# Editing a minibinder against a bacterial MazG-like protein

The binder covers a short loop and the adjoining helix of a bacterial NTP pyrophosphohydrolase MazG-like domain-containing protein. The loop presents aspartate, arginine and proline. Along the helix, phenylalanine and leucine form a nonpolar patch flanked by glutamates, followed by small alanines and glycines.

Target sequence: MEDQYDITSLLVSLESVAAIQSSFDSYQRECFPDRPPEFFALELAGEAGEVANNEKKMWKGRPVSEDALADEAADVFIALVNYANARGIDLKQAVQTKLSHIENIRRERKQRGEDY

Starting binder, 82 residues: SNRPFTKQDFKDLLKYGGLEDIIIDFVENLDLDDPDPSDPGYIALSVVASSPNISKIAVEVMSEYLTPEDLEKLKEFLEKAR

Predicted complex (target, then binder):
Amino acid sequence: MEDQYDITSLLVSLESVAAIQSSFDSYQRECFPDRPPEFFALELAGEAGEVANNEKKMWKGRPVSEDALADEAADVFIALVNYANARGIDLKQAVQTKLSHIENIRRERKQRGEDY
Amino acid sequence: SNRPFTKQDFKDLLKYGGLEDIIIDFVENLDLDDPDPSDPGYIALSVVASSPNISKIAVEVMSEYLTPEDLEKLKEFLEKAR
């Protein structure tokens, strides 16, 4: 049996990202101070760092609550969307393009009998 | 907007953007001869180091959070990472 995964539904689901970006852009413009893109880049680095720190805590056997994990994941998402808006990046298009490329590589490697 | 990064932007990132503990924890444990490039503070401060303006702002603001010894470690790290 050939590879039967079809990425189309994932690619189609990304159509909603444009509306999400637009809504975050309106919220940021209307409710918060105007920020340069470097602000969101630094926020993204900080919040991604907190995700990594929570994983390090769990590796060392310390408890981390589900709420703490969710909070940092949400902060990463919000910072990324705000960064994309500040730079005029169309995330839908960027992710769809990247995923199409990744999927082509995955199919080519599988046809050659490599892992994945 | 494309406006310059300000001291208030950095203060807001410390308070609301997750940077305070990331920076303090990194600098307090920093070995200048062997910094950990996978540490979140290393990653955030490498972004800071890329701009002389943001570096100056970070040192000015962090003087209120760090001991004088740790502040000197921060200054030296930013100089080396530039």

All structures and binding outcomes here are predictions, with no affinity measurements behind them. Each candidate makes one edit to the working design, the best binder so far, and is compared with it.

## Ile43 to Thr

Changing Ile43 to Thr in the binder's third helix gives a predicted gain. Isoleucine only grazes target Ala45, and the smaller, polar threonine has no lasting contact with the target, so the contacts do not explain the result. The edit is kept.

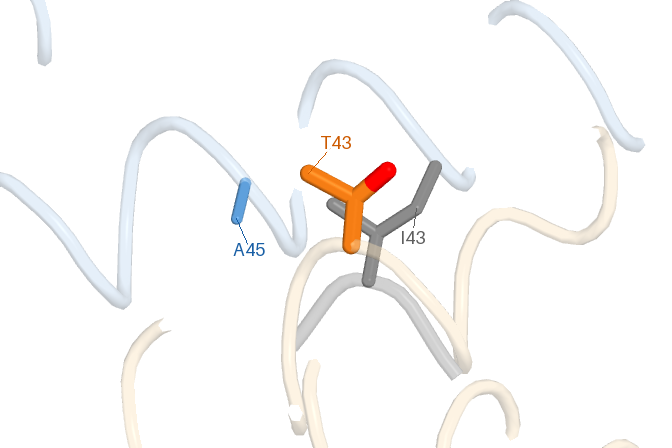
Ile43 to Thr near target Ala45, with the old side chain gray, the new one orange and the target blue. These views use one predicted model apiece and draw its polar contacts as dashes; the description keeps to bonds found in a majority of the models.

## Pro40 to Leu

Pro40 to Leu, also in the third helix, ranks worse. Proline rests against target Gly49. Leucine reaches target Ala48 as well, but binder Ile22 loses target Glu50, suggesting that the larger side chain disturbs nearby packing. Proline stays.

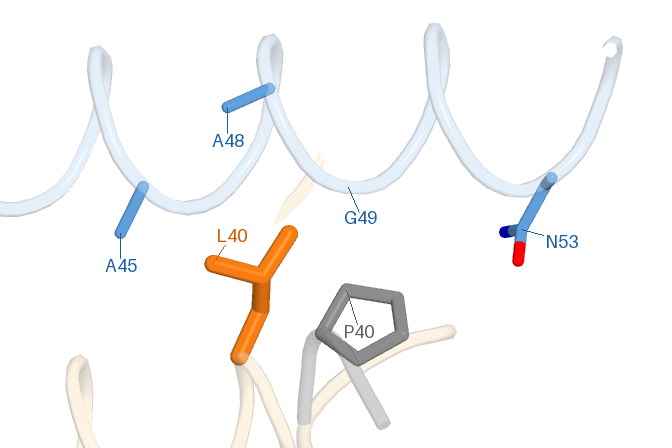
Pro40 to Leu beside target Ala45, Ala48, Gly49 and Asn53.

## Leu13 to Phe

In the binder's first helix, Leu13 to Phe is predicted to weaken binding. Both side chains meet target Phe39, Leu42 and Glu43. Elsewhere, contacts with the target loop grow, while binder Asp9 leaves target Phe39 and binder Ile22 leaves target Gly49. The rigid ring may shift how the binder sits, and leucine is retained.

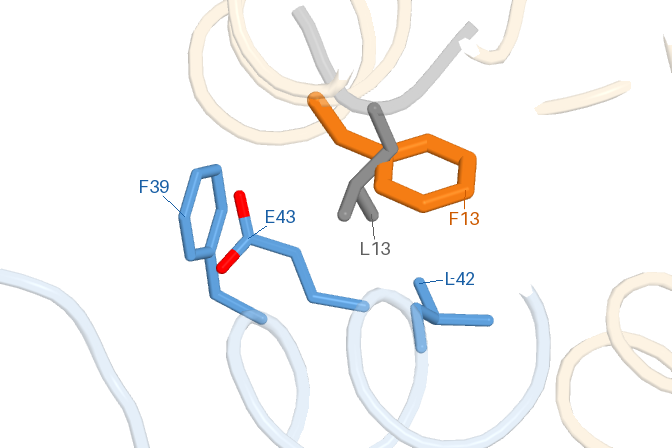
Leu13 to Phe with target Phe39, Leu42 and Glu43.

## Ile54 to Lys

Ile54 to Lys, in the fourth helix, brings a predicted loss and is dropped. Lysine lies against target Glu38, as isoleucine does, but forms no salt bridge. Placing opposite charges near each other does not ensure that they pair.

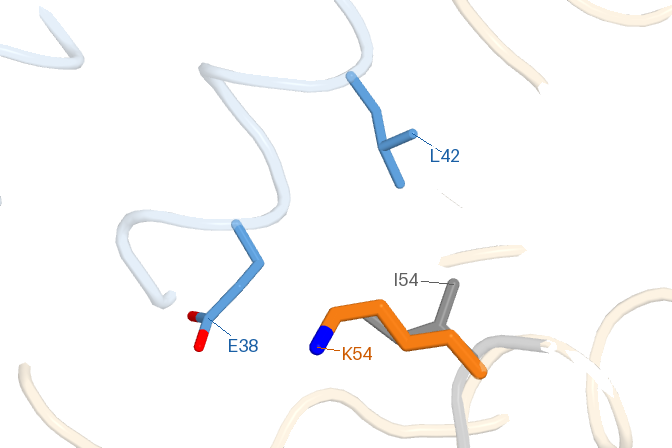
Ile54 to Lys near target Glu38 and Leu42.

## Asp12 to Asn

The candidate with Asp12 to Asn in the first helix is predicted to bind worse. Aspartate touches target Phe39 and forms a salt bridge with target Arg35, whereas neutral asparagine merely brushes Phe39. Binder Asp9 also loses its bridge to that arginine. Since the shapes are similar, charge is the likely difference. Aspartate stays.

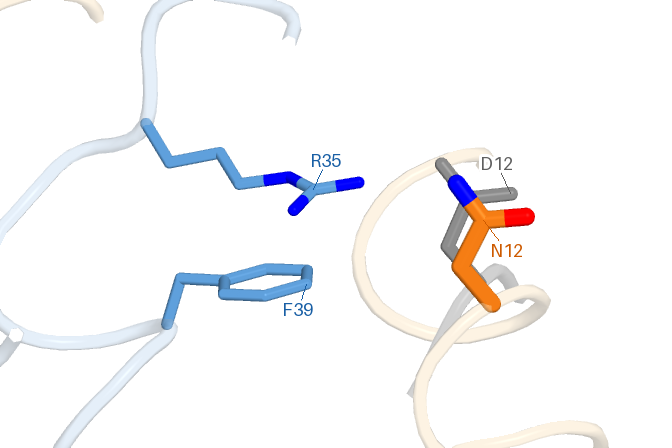
Asp12 to Asn beside target Arg35 and Phe39.

## Ala44 to Val

Ala44 to Val, in the third helix, is predicted to strengthen binding. Alanine scarcely reaches target Leu42 and Ala45, while valine settles against Ala45, plausibly filling space above this small residue. Other contacts shift too: binder Arg3 gains a salt bridge with target Asp34, and binder Asp21 no longer sits near the like charge of target Glu50. Valine joins the working design.

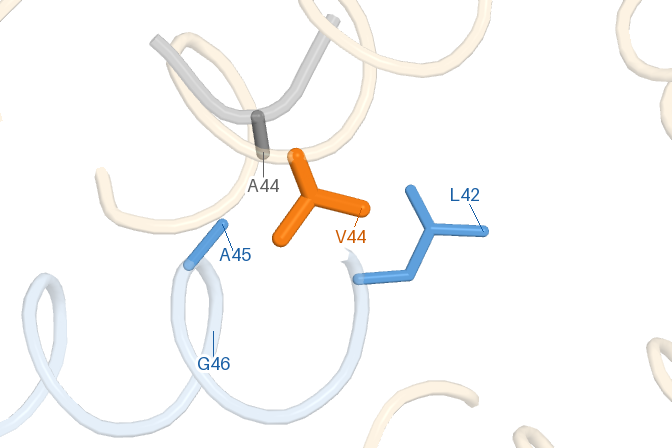
Ala44 to Val with target Leu42, Ala45 and Gly46.

## Phe5 to Trp

A large predicted loss follows Phe5 to Trp in the binder's N-terminal loop. Either ring contacts target Pro36, Glu38, Phe39 and Leu42. With tryptophan, however, binder Arg3 loses its salt bridge, and binder Asp9 and Ile54 part from target Pro36 and Glu38, respectively. The bigger ring probably crowds its neighbours. Phenylalanine remains.

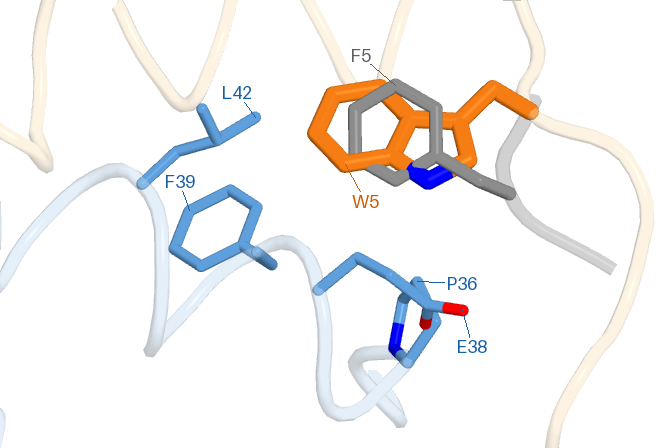
Phe5 to Trp among target Pro36, Glu38, Phe39 and Leu42.

## Leu13 to Met

Leu13 to Met ranks far worse and is discarded. Methionine keeps leucine's contacts with target Phe39 and Leu42 but loses Glu43. That modest change hardly explains so large a loss, though alongside the phenylalanine result it suggests that being nonpolar is not enough here.

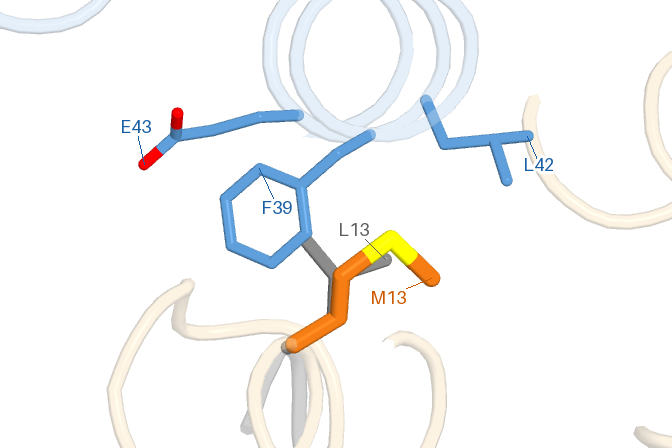
Leu13 to Met with target Phe39, Leu42 and Glu43.

## Ile54 to Tyr

With Ile54 to Tyr, the candidate is predicted to bind worse. Tyrosine preserves the packing against target Glu38 and adds a hydrogen bond to it, so the contacts leave the loss unexplained. An exposed hydrogen bond may simply replace one with water. Isoleucine stays.

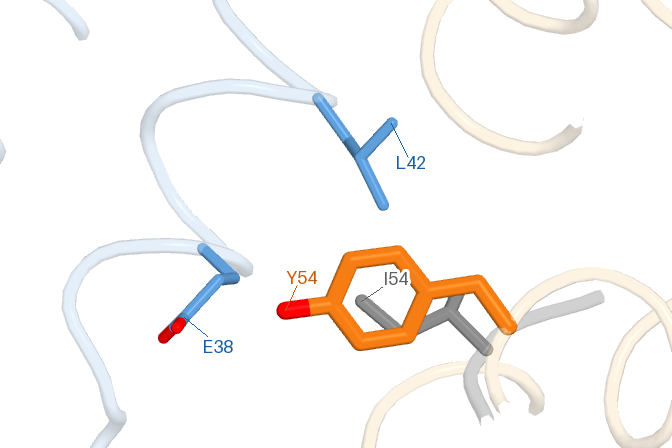
Ile54 to Tyr near target Glu38 and Leu42.

## Gly17 to Lys

Gly17 to Lys, in the first helix, ranks better. Glycine makes only faint contact with target Glu43 and Glu47. Lysine lies along target Phe39 and Glu43 and forms a salt bridge with the latter. Its hydrocarbon stem and positive tip appear to suit this boundary between nonpolar and acidic surface. The edit is carried forward.

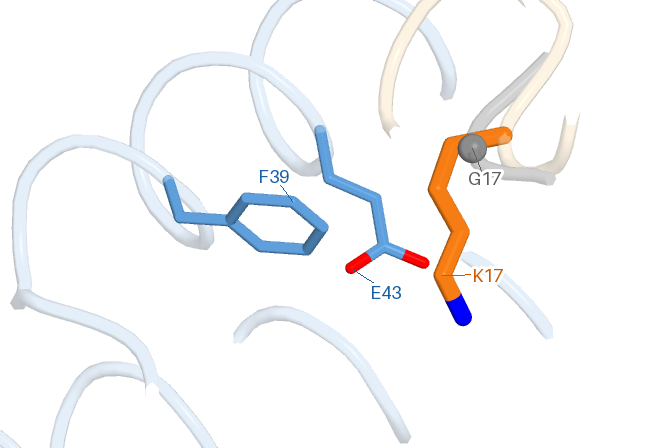
Gly17 to Lys beside target Phe39 and Glu43.

## Lys17 to Leu

Changing the new Lys17 to Leu is predicted to weaken binding greatly. Leucine touches target Glu43 and Glu47 but gives up the salt bridge and the contact with target Phe39. Binder Asp9, Leu13 and Ile22 also lose some packing. This supports a role for the positive charge, and lysine is retained.

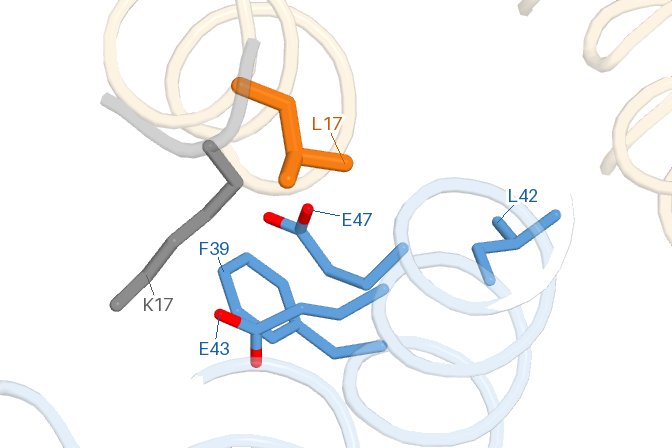
Lys17 to Leu with target Phe39, Leu42, Glu43 and Glu47.

## Arg3 to Trp

In the N-terminal loop, Arg3 to Trp ranks far worse. Arginine rests on target Pro36 and holds target Asp34 through a salt bridge and a hydrogen bond to its backbone. Tryptophan touches both residues but makes neither bond, and binder Ser1 loses its hydrogen bonds to that aspartate. Bulk seems a poor substitute for this polar network, so arginine stays.

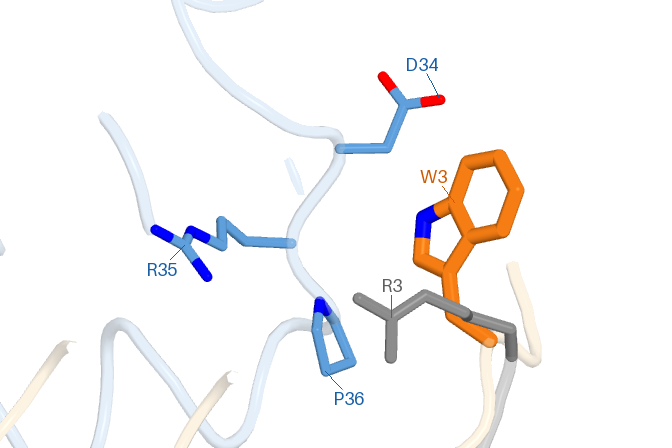
Arg3 to Trp beside target Asp34, Arg35 and Pro36.

## Asp9 to Gln

Asp9 to Gln, in the first helix, produces a large predicted loss. Glutamine still meets target Pro36 and Phe39 but lacks the salt bridge to target Arg35. Binder Ser1 and Arg3 also lose hydrogen bonding to target Asp34, suggesting that the charge pair helps align the two loops. The edit is dropped.

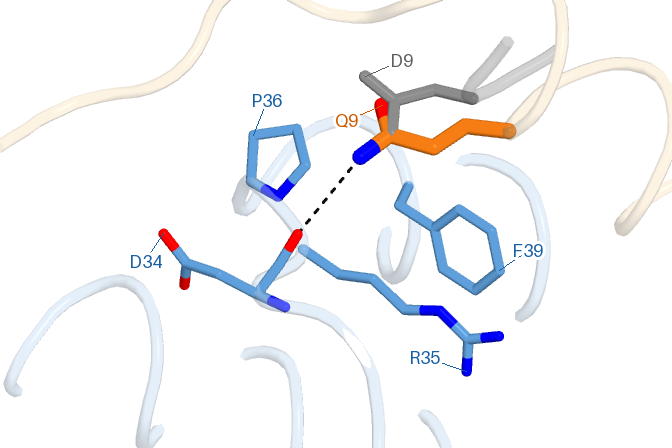
Asp9 to Gln with target Asp34, Arg35, Pro36 and Phe39.

## Leu19 to Val

The candidate carrying Leu19 to Val in the second helix is predicted to bind far worse. Leucine only skims target Leu42, and valine only skims target Glu43 and Gly46. Farther away, binder Ser38 loses a hydrogen bond to target Lys56, and binder Pro40 leaves target Glu50. Leucine, which is kept, may help position the binder's own helices.

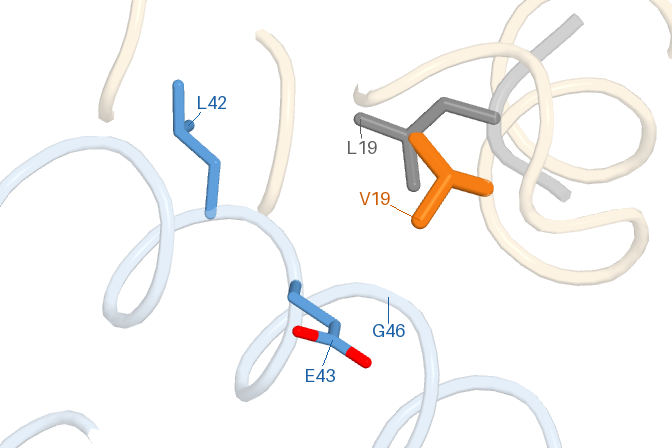
Leu19 to Val near target Leu42, Glu43 and Gly46.

## Leu19 to Thr

Leu19 to Thr also ranks far worse and is set aside. Leucine's light touch on target Leu42 gives way to no persistent contact, which explains little. Threonine and valine are both shorter than leucine and branch close to the backbone, so both may support the helix and its packing less well.

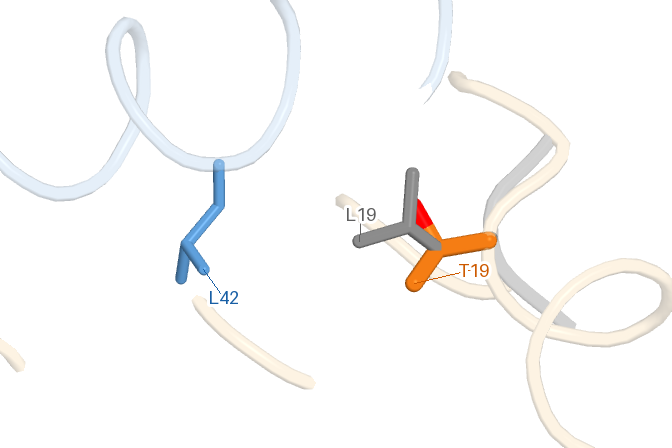
Leu19 to Thr near target Leu42.

## Val47 to Leu

Val47 to Leu, in the third helix, yields a predicted gain. Valine contacts target Leu42, while leucine also extends to target Ala41, probably burying more nonpolar surface. The edit enters the working design.

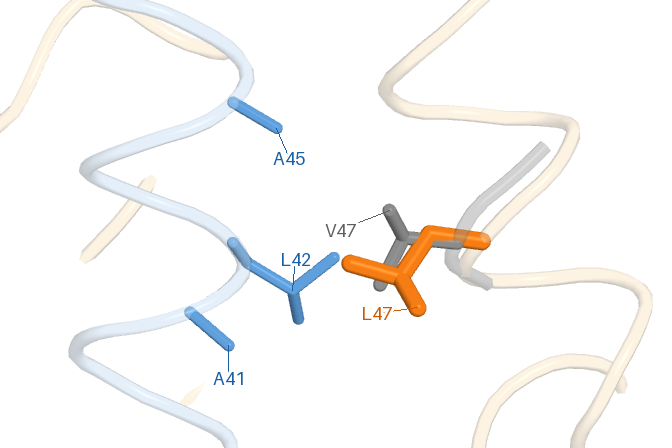
Val47 to Leu with target Ala41, Leu42 and Ala45.

## Leu13 to Asp

Leu13 to Asp is predicted to weaken binding. Aspartate keeps target Phe39 but loses Leu42 and Glu43, and a negative charge likely suits this nonpolar, acid-bordered patch poorly. Binder Leu19 now leans on target Leu42, which may partly compensate, though why aspartate costs less than methionine is unclear. Leucine stays.

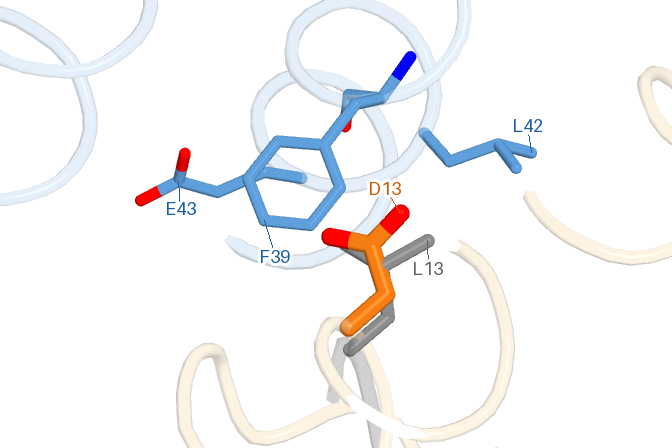
Leu13 to Asp with target Phe39, Leu42 and Glu43.

## The final design

The best design combines Gly17 to Lys, Ile43 to Thr, Ala44 to Val and Val47 to Leu. It ranks far better than the start, and its interface is predicted with confidence.

Final sequence: SNRPFTKQDFKDLLKYKGLEDIIIDFVENLDLDDPDPSDPGYTVLSLVASSPNISKIAVEVMSEYLTPEDLEKLKEFLEKAR

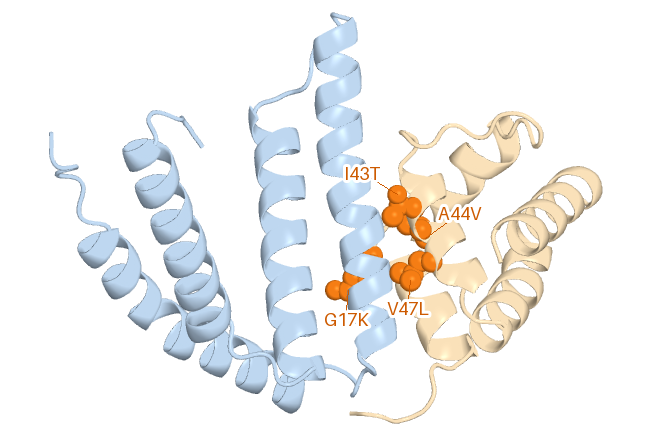
The final complex, with the target pale blue, the binder pale orange and the edited side chains as orange spheres.

## What this target wants from a binder

At the target loop, the predictions favor complementary polar groups: binder Ser1 and Arg3 for target Asp34, and binder Asp9 and Asp12 for target Arg35. Along the helix, they favor a positive side chain at binder position 17, facing target Glu43. Binder Asp36 and Ser38 also engage target Lys56, though neither is tested by an edit.

Over the patch around target Phe39 and Leu42, they favor binder Phe5 and Leu13. Moderately enlarged nonpolar side chains, binder Val44 and Leu47, cover target Ala45 and Ala41. Around these, the binder fares best with Leu19, Pro40, Thr43 and Ile54 among the variants tried.

The predictions argue against neutralizing the salt bridges, enlarging binder Phe5 or Pro40, replacing binder Leu13, or shortening binder Leu19, however little it touches the target.